# Shaping a minibinder around a phenylalanine of glutaredoxin

A phenylalanine sits in a loop just ahead of the Cys-Gly-Tyr-Cys motif of the target, a glutaredoxin from unclassified Euryarchaeota. Its ring offers a hydrophobic surface to the partner considered here, a helical minibinder of 85 residues. All structures and outcomes below come from computational prediction, not measurement, and real binding may differ.

Target sequence: MFTDLLEQHQGNFLVFTGRFCGYCTAAKRLLTQKELPFVEVSFDENPADLRDEVVQATMHRTVPVIFDIRGEERIFIGGFDELSKYPING

Starting binder sequence: SNAERAADEIVDEFGFEPKDPIFAEVIDILEKNPGDLTKIAKELRKALKDIDAKDKDIDEFINFIKRNAKDLGELIQLLKKKRNQ

A model of the two together, with the target as the first chain:
């Protein structure tokens, strides 16, 4: 499930979100402001197993959970704080 | 207690993160409008729409707050405790 989403959405940032998440909205607004492509995946609209898989893969329990998969490398960024410091053009 | 269960449900089931600014804003709305559930509901909807929460989820949360209205004072203190941990 999780690895299929990474393959399916290659070419984007991938942002996992929750129901009442101000930092998720901040992350999406940041990516939009920088004109960067992203796909949102809501944990609430998917089976609970997806969140368990993402937590197991990243050890990151809070939302947002953000990946840079624009290139061939699948880069785990973290949450909003990490995105705000992430070298977009690096 | 019922208030402890409600505080846990806000974090565990509704998914509010204690360190997210929206969590602090929810607490502020509840605390500033004692006994005024109509104003609480209106202010919660406004704040949650501002972070693009879905109407369905906002309705569910507002109804949850209404069901816990008699314990709201204790709930507020417990939420503040979770924010500071």
């Amino acid at each position: 499930m999780f690895t299929d989403l990474l393959e399916q959405h290659q070419g984007n940032f991938l942002v996992f979100t929750g129901r009442f998440c101000g930092y998720c909205t901040a992350a999406k607004r940041l990516l939009t402001q920088k004109e960067l492509p992203f796909v949102e995946v809501s944990f609430d609209e998917n089976p609970a197993d997806l969140r368990d898989e993402v937590v197991q893969a990243t050890m990151h329990r809070t939302v947002p959970v953000i990946f840079d998969i624009r290139g061939e490398e699948r880069i785990f960024i973290g949450g909003f704080d990490e995105l705000s410091k992430y070298p977009i053009n690096g | 207690s019922n208030a402890e269960r409600a505080a846990d449900e806000i974090v565990d089931e509704f998914g509010f993160e204690p360190k997210d600014p929206i969590f602090a804003e929810v607490i502020d709305i509840l605390e500033k409008n004692p006994g005024d559930l109509t104003k609480i509901a209106k202010e919660l909807r406004k704040a949650l729409k501002d972070i693009d929460a879905k109407d369905k989820d906002i309705d569910e949360f507002i109804n949850f707050i209404k069901r816990n209205a008699k314990d709201l004072g204790e709930l507020i203190q417990l939420l503040k405790k979770k924010r500071n941990q």

In the starting model, the binder's Phe14, Phe16, Leu48, Ile51, Ala53, Asp57 and Phe61 gather around that ring, target Phe20. Binder Asp20 and Pro21 lie against target Tyr23, while salt bridges reach the target's Arg19, Arg29 and Glu45. Each trial makes one or more swaps in the binder and is compared with the running best, initially the starting design.

## 1. D50A

D50A leaves predicted affinity about the same. Binder Asp50, in helix 3, hydrogen-bonds to target Arg29 through its backbone, and alanine keeps that bond. The carboxylate therefore seems to add little, despite the positive charge nearby. The starting design remains the running best.

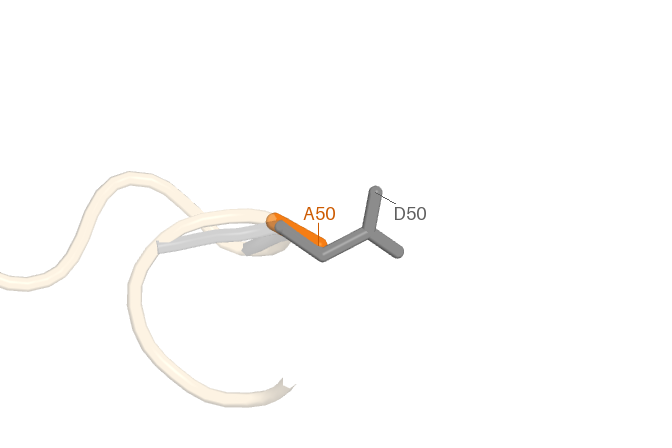
The D50A swap, with the old side chain gray and the new one orange; target residues, blue in the close-ups, are too distant to appear here. Here and below, any dashes link polar atoms that lie close in one sampled model; the text counts only contacts that most of the models share.

## 2. K19T

The calculation is indifferent to K19T, which is not kept. Lys19, in a binder loop, only grazes target Tyr23, and threonine does likewise. At such a peripheral position, losing length and positive charge apparently costs little.

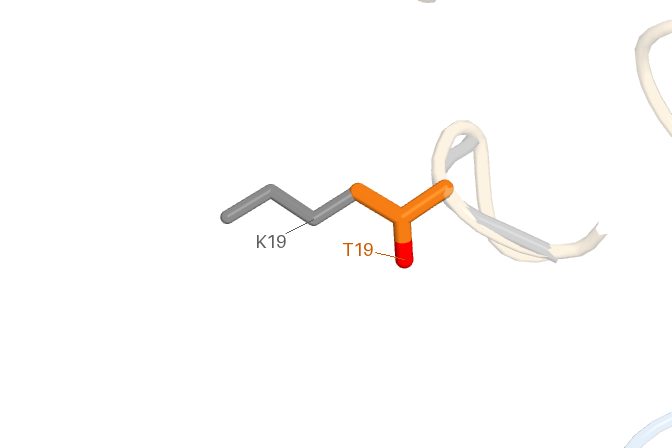
The K19T swap, with no target residue near enough to show.

## 3. L48I + D57Y

With L48I + D57Y, the modelled interaction gets weaker, and the pair is dropped. Isoleucine at 48, in helix 3, still meets target Phe20. In helix 4, Tyr57 rests against target Arg19 and Phe20 as aspartate did, but its neutral ring cannot form the salt bridge to Arg19. Binder Glu60 also loses its bridge to that arginine, and Phe61 leaves Phe20. Disrupted charge pairing is a plausible cause, though neither swap is tested alone.

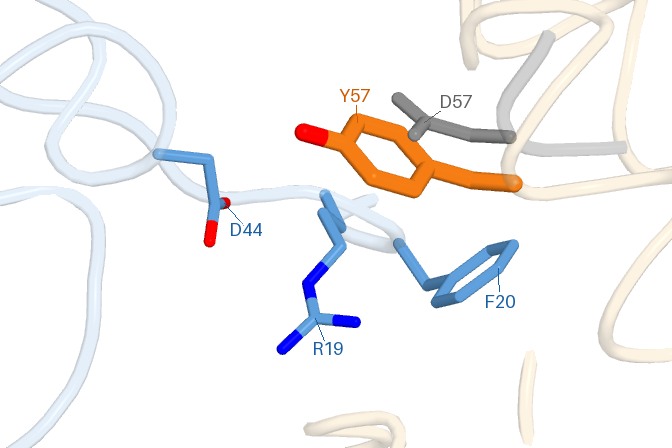
The D57Y swap beside target Arg19, Phe20 and Asp44.

## 4. I51L

Predicted affinity is lower with I51L, so isoleucine stays. Binder Ile51, in helix 3, touches target Phe20 and Gly22 and makes a backbone hydrogen bond to Thr25. Leucine retains the Gly22 contact and the bond but misses Phe20. The two side chains are isomers that branch at different carbons, which suggests that shape matters here beyond hydrophobicity alone.

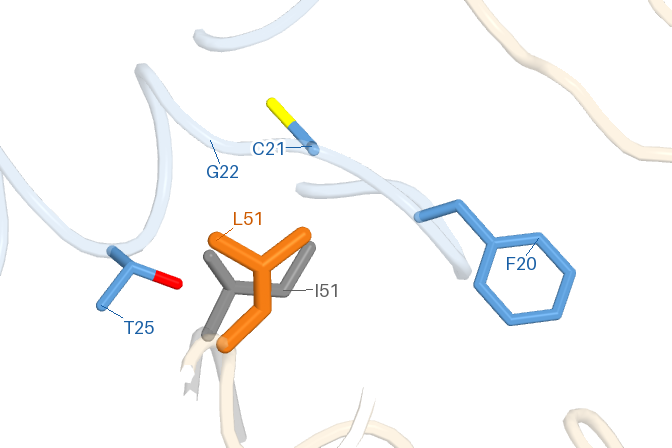
The I51L swap with target Phe20, Cys21, Gly22 and Thr25.

## 5. F16T + K19E

F16T + K19E is disfavored by the calculation and set aside. Phe16, in a binder loop, lies against target Phe20, whereas the smaller threonine meets Cys21 instead. Binder Glu19 makes a backbone hydrogen bond to target Tyr23, which lysine only brushed.

Other contacts appear too: binder Glu13 forms a salt bridge with target Arg19, Gly15 bonds backbone to backbone with target Val63, and Glu17 reaches target Tyr23. These additions may fail to repay the lost aromatic packing, but the effects of the two swaps cannot be separated.

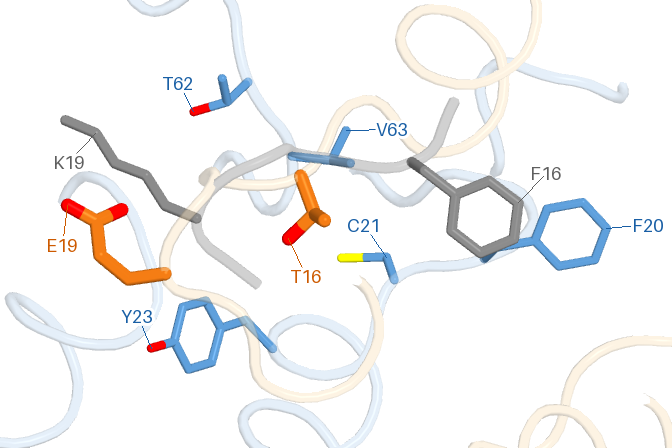
The F16T + K19E swaps, with the old binder overlaid on the new pose, near target Phe20, Cys21, Tyr23, Thr62 and Val63.

## 6. E13Q

E13Q makes no appreciable difference to predicted affinity and is not adopted. Binder residue 13, in helix 1, hydrogen-bonds to target Arg19 through its backbone whether it is glutamate or glutamine. As at position 50, an acidic residue near an arginine need not be making use of its charge.

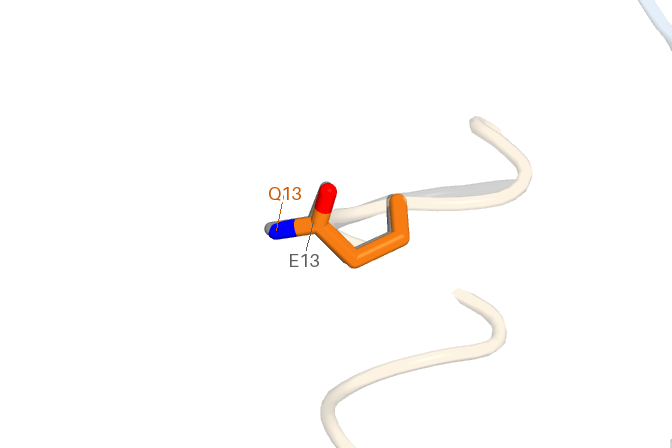
The E13Q swap, shown without target residues because none is close enough.

## 7. F14I + K54E

The modelled interaction weakens with F14I + K54E, and neither swap is retained. Isoleucine at 14, in helix 1, preserves phenylalanine's contact with target Phe20 and adds a backbone hydrogen bond to Arg19. In the loop after helix 3, Glu54 loses the salt bridge that lysine made with target Glu45 and finds no lasting partner. Placing like charges together is the more obvious suspect, although the smaller side chain at 14 could contribute.

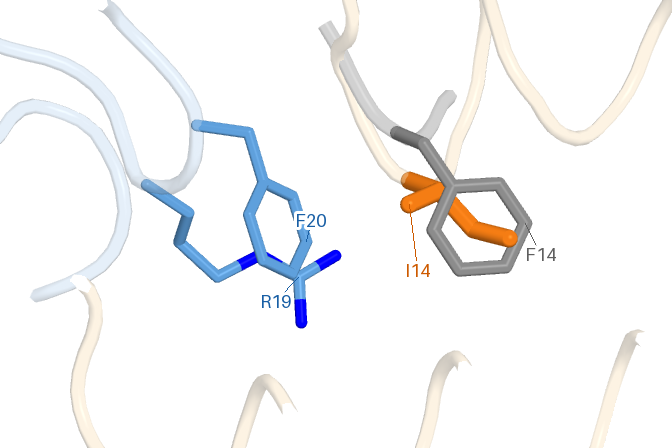
The F14I swap next to target Arg19 and Phe20.

## 8. I51H

I51H holds predicted affinity roughly level, leaving the running best unchanged. Like leucine, histidine keeps the contact with target Gly22 and the backbone bond to Thr25 while missing Phe20. Here binder Ile22 comes into contact with Phe20 as binder Phe61 withdraws. That rearrangement may compensate, but the contacts do not settle why histidine fares better than leucine. Losing the touch between residue 51 and Phe20 is not always costly.

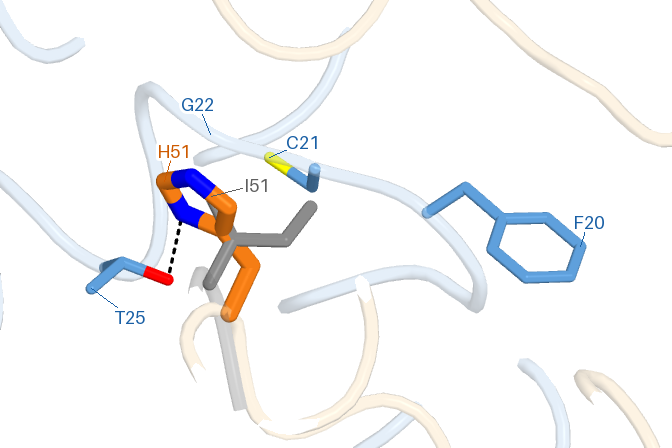
The I51H swap among target Phe20, Cys21, Gly22 and Thr25.

## 9. D52E

D52E gives higher predicted affinity and becomes the running best. Asp52, in the binder loop after helix 3, forms a salt bridge with target Arg29. Glutamate preserves the bridge and also lies against Thr25 on the same target helix. Its extra methylene group probably supplies the reach to cover the threonine while keeping the charges paired.

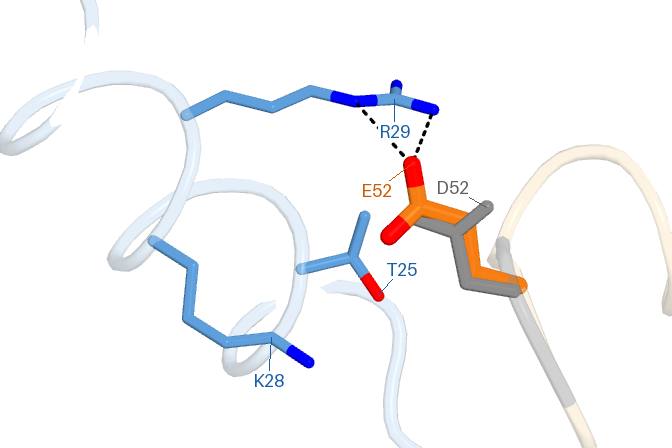
The D52E swap facing target Thr25, Lys28 and Arg29.

## 10. I51A

The calculation disfavors I51A, which is discarded. In the running best, now carrying Glu52, binder Ile51 touches target Phe20, Cys21 and Gly22. Alanine gives up all of this packing and keeps only the backbone bond to Thr25. A methyl group seems too small to cover the patch, though the leucine result shows that bulk alone is insufficient.

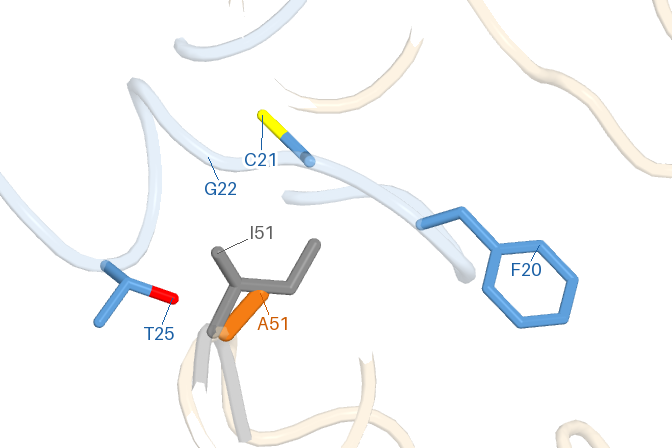
The I51A swap opposite target Phe20, Cys21, Gly22 and Thr25.

## 11. E17S

Predicted affinity hardly moves with E17S, and the running best stands. In that design, Glu17 extends from a binder loop to form a salt bridge with target Arg51 and rest against Thr62. Serine maintains neither contact. The bridge thus appears dispensable, perhaps because surface charges are already well accommodated by water.

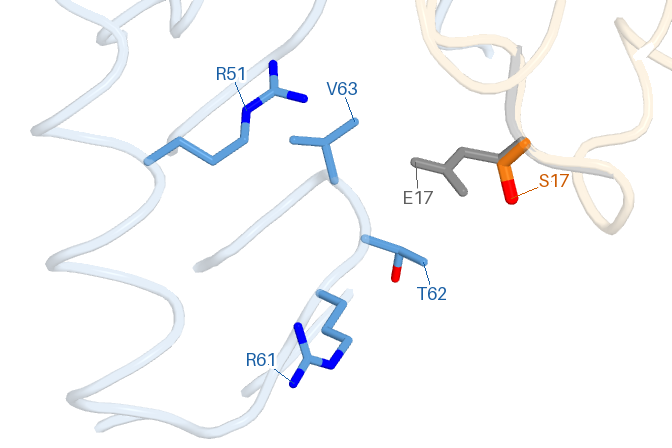
The E17S swap near target Arg51, Arg61, Thr62 and Val63.

## 12. E17I + I58V

E17I + I58V leaves the modelled interaction about as strong as before and is not carried forward. Binder Ile17 trades glutamate's contacts with target Arg51 and Thr62 for glancing ones with Cys21 and Val63. Valine at 58, in helix 4, only skims target Phe20, as isoleucine did, and binder Phe61 loses contact with the ring. Unless opposing effects cancel, neither swapped position contributes much.

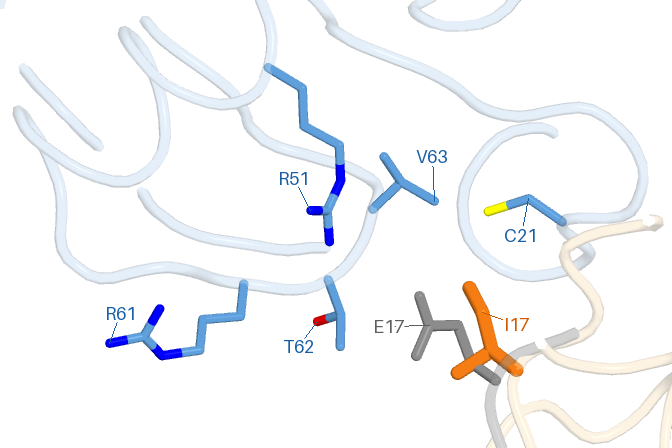
The E17I swap with target Cys21, Arg51, Arg61, Thr62 and Val63.

## 13. F14Y

F14Y is essentially neutral in the calculation, so phenylalanine stays. Tyrosine at binder position 14 keeps an aromatic ring against target Phe20 and also contacts Arg19. The added hydroxyl evidently fits, but the wider contact brings no clear predicted benefit.

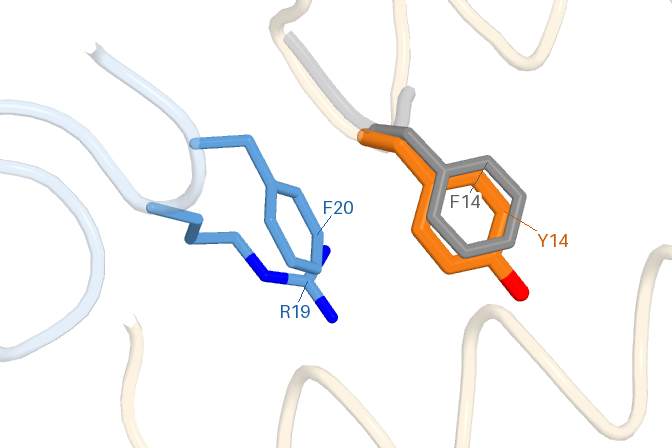
The F14Y swap alongside target Arg19 and Phe20.

## 14. E17G + A53V

With E17G + A53V, the modelled interaction gets stronger, and both swaps enter the running best. Binder Gly17 gives up the contacts with target Arg51 and Thr62. Valine at 53, in the loop after helix 3, meets target Phe20 as alanine did, but with more hydrophobic surface. Meanwhile binder Ile51 loses touch with Phe20 and Cys21.

Because removing Glu17 was neutral earlier, fuller packing by valine is an attractive explanation. Glycine could also relax its loop, however, and no variant isolates either swap.

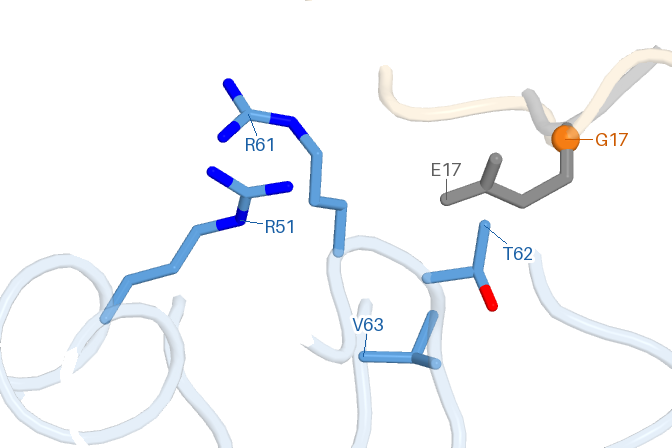
The E17G swap near target Arg51, Arg61, Thr62 and Val63.

## 15. K19Q + L48R

Predicted affinity is far lower with K19Q + L48R, and the pair is rejected. Previously, binder Lys19 grazed target Tyr23 and Leu48 rested against target Phe20. The variant cannot be placed reliably on the target, so its contacts are unknown. Since position 19 tolerated threonine, suspicion falls on Arg48, whose long, charged side chain could disturb the hydrophobic cluster or the binder's own fold. That remains an inference from a double swap.

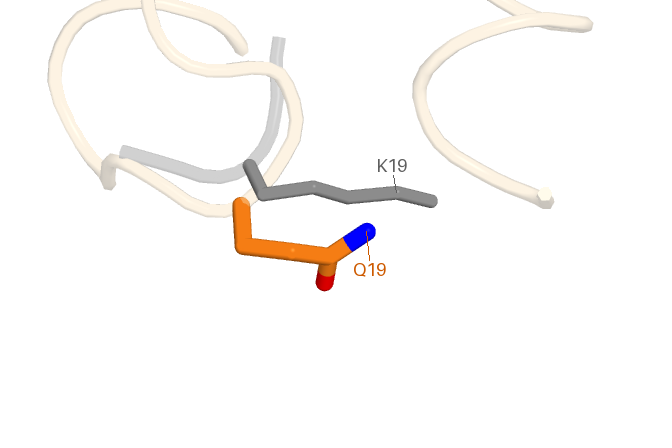
The K19Q swap, with no target residue within drawing distance.

## 16. F14M + D50E

F14M + D50E produces no clear change in predicted affinity and is not kept. Binder Met14 takes over phenylalanine's contact with target Phe20, suggesting that a flexible hydrophobic chain can stand in for the ring. Binder Glu50 retains the backbone bond to target Arg29, as aspartate and alanine did.

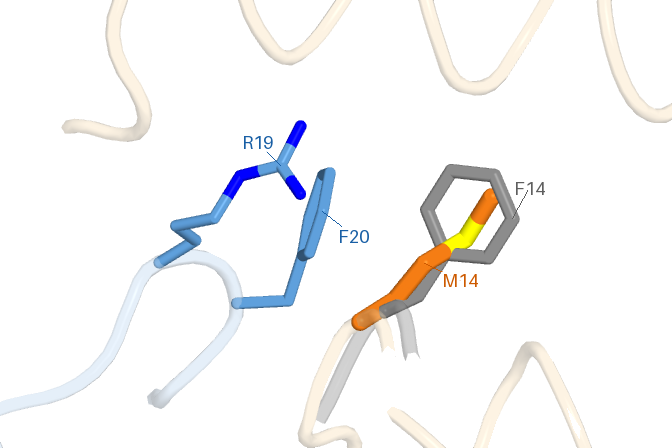
The F14M swap beside target Arg19 and Phe20.

## The best design and what the target wants

The best design overall carries E17G + D52E + A53V. Its predicted affinity is far higher than that of the starting design, and its interface is modelled with confidence.

Final binder sequence: SNAERAADEIVDEFGFGPKDPIFAEVIDILEKNPGDLTKIAKELRKALKDIEVKDKDIDEFINFIKRNAKDLGELIQLLKKKRNQ

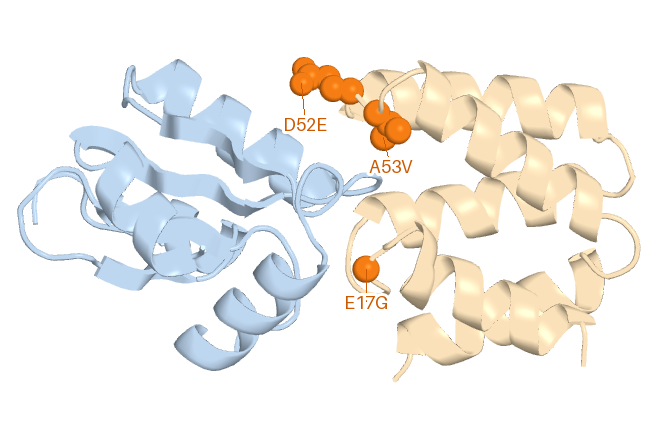
The final complex, with the target pale blue, the binder pale orange and side chains that differ from the start shown as orange spheres.

The predictions favor a hydrophobic enclosure for target Phe20, built from binder Phe14, Phe16, Leu48, Val53 and Phe61. Position 14 accepts tyrosine and apparently methionine. Over target Gly22, position 51 is best served by isoleucine or histidine, with leucine and alanine disfavored. Binder Asp20 and Pro21 cover target Tyr23, and Asp20 also hydrogen-bonds to the backbone of Gly22 and Tyr23, although neither binder residue was varied.

Around this center, the predictions favor complementary charges: Glu52 reaching target Arg29 and Thr25, Asp57 and Glu60 pairing with target Arg19, and Lys54 with target Glu45. Only the preference at 52 rests on a single swap. Binder positions 13 and 50 bond through their backbones and tolerate the side chains tried, while 17 needs no salt bridge.

On the evidence of paired swaps, the changes to avoid are a small polar residue at 16, reversed charge at 54, loss of the acid at 57 and, above all, arginine at 48 in the hydrophobic cluster.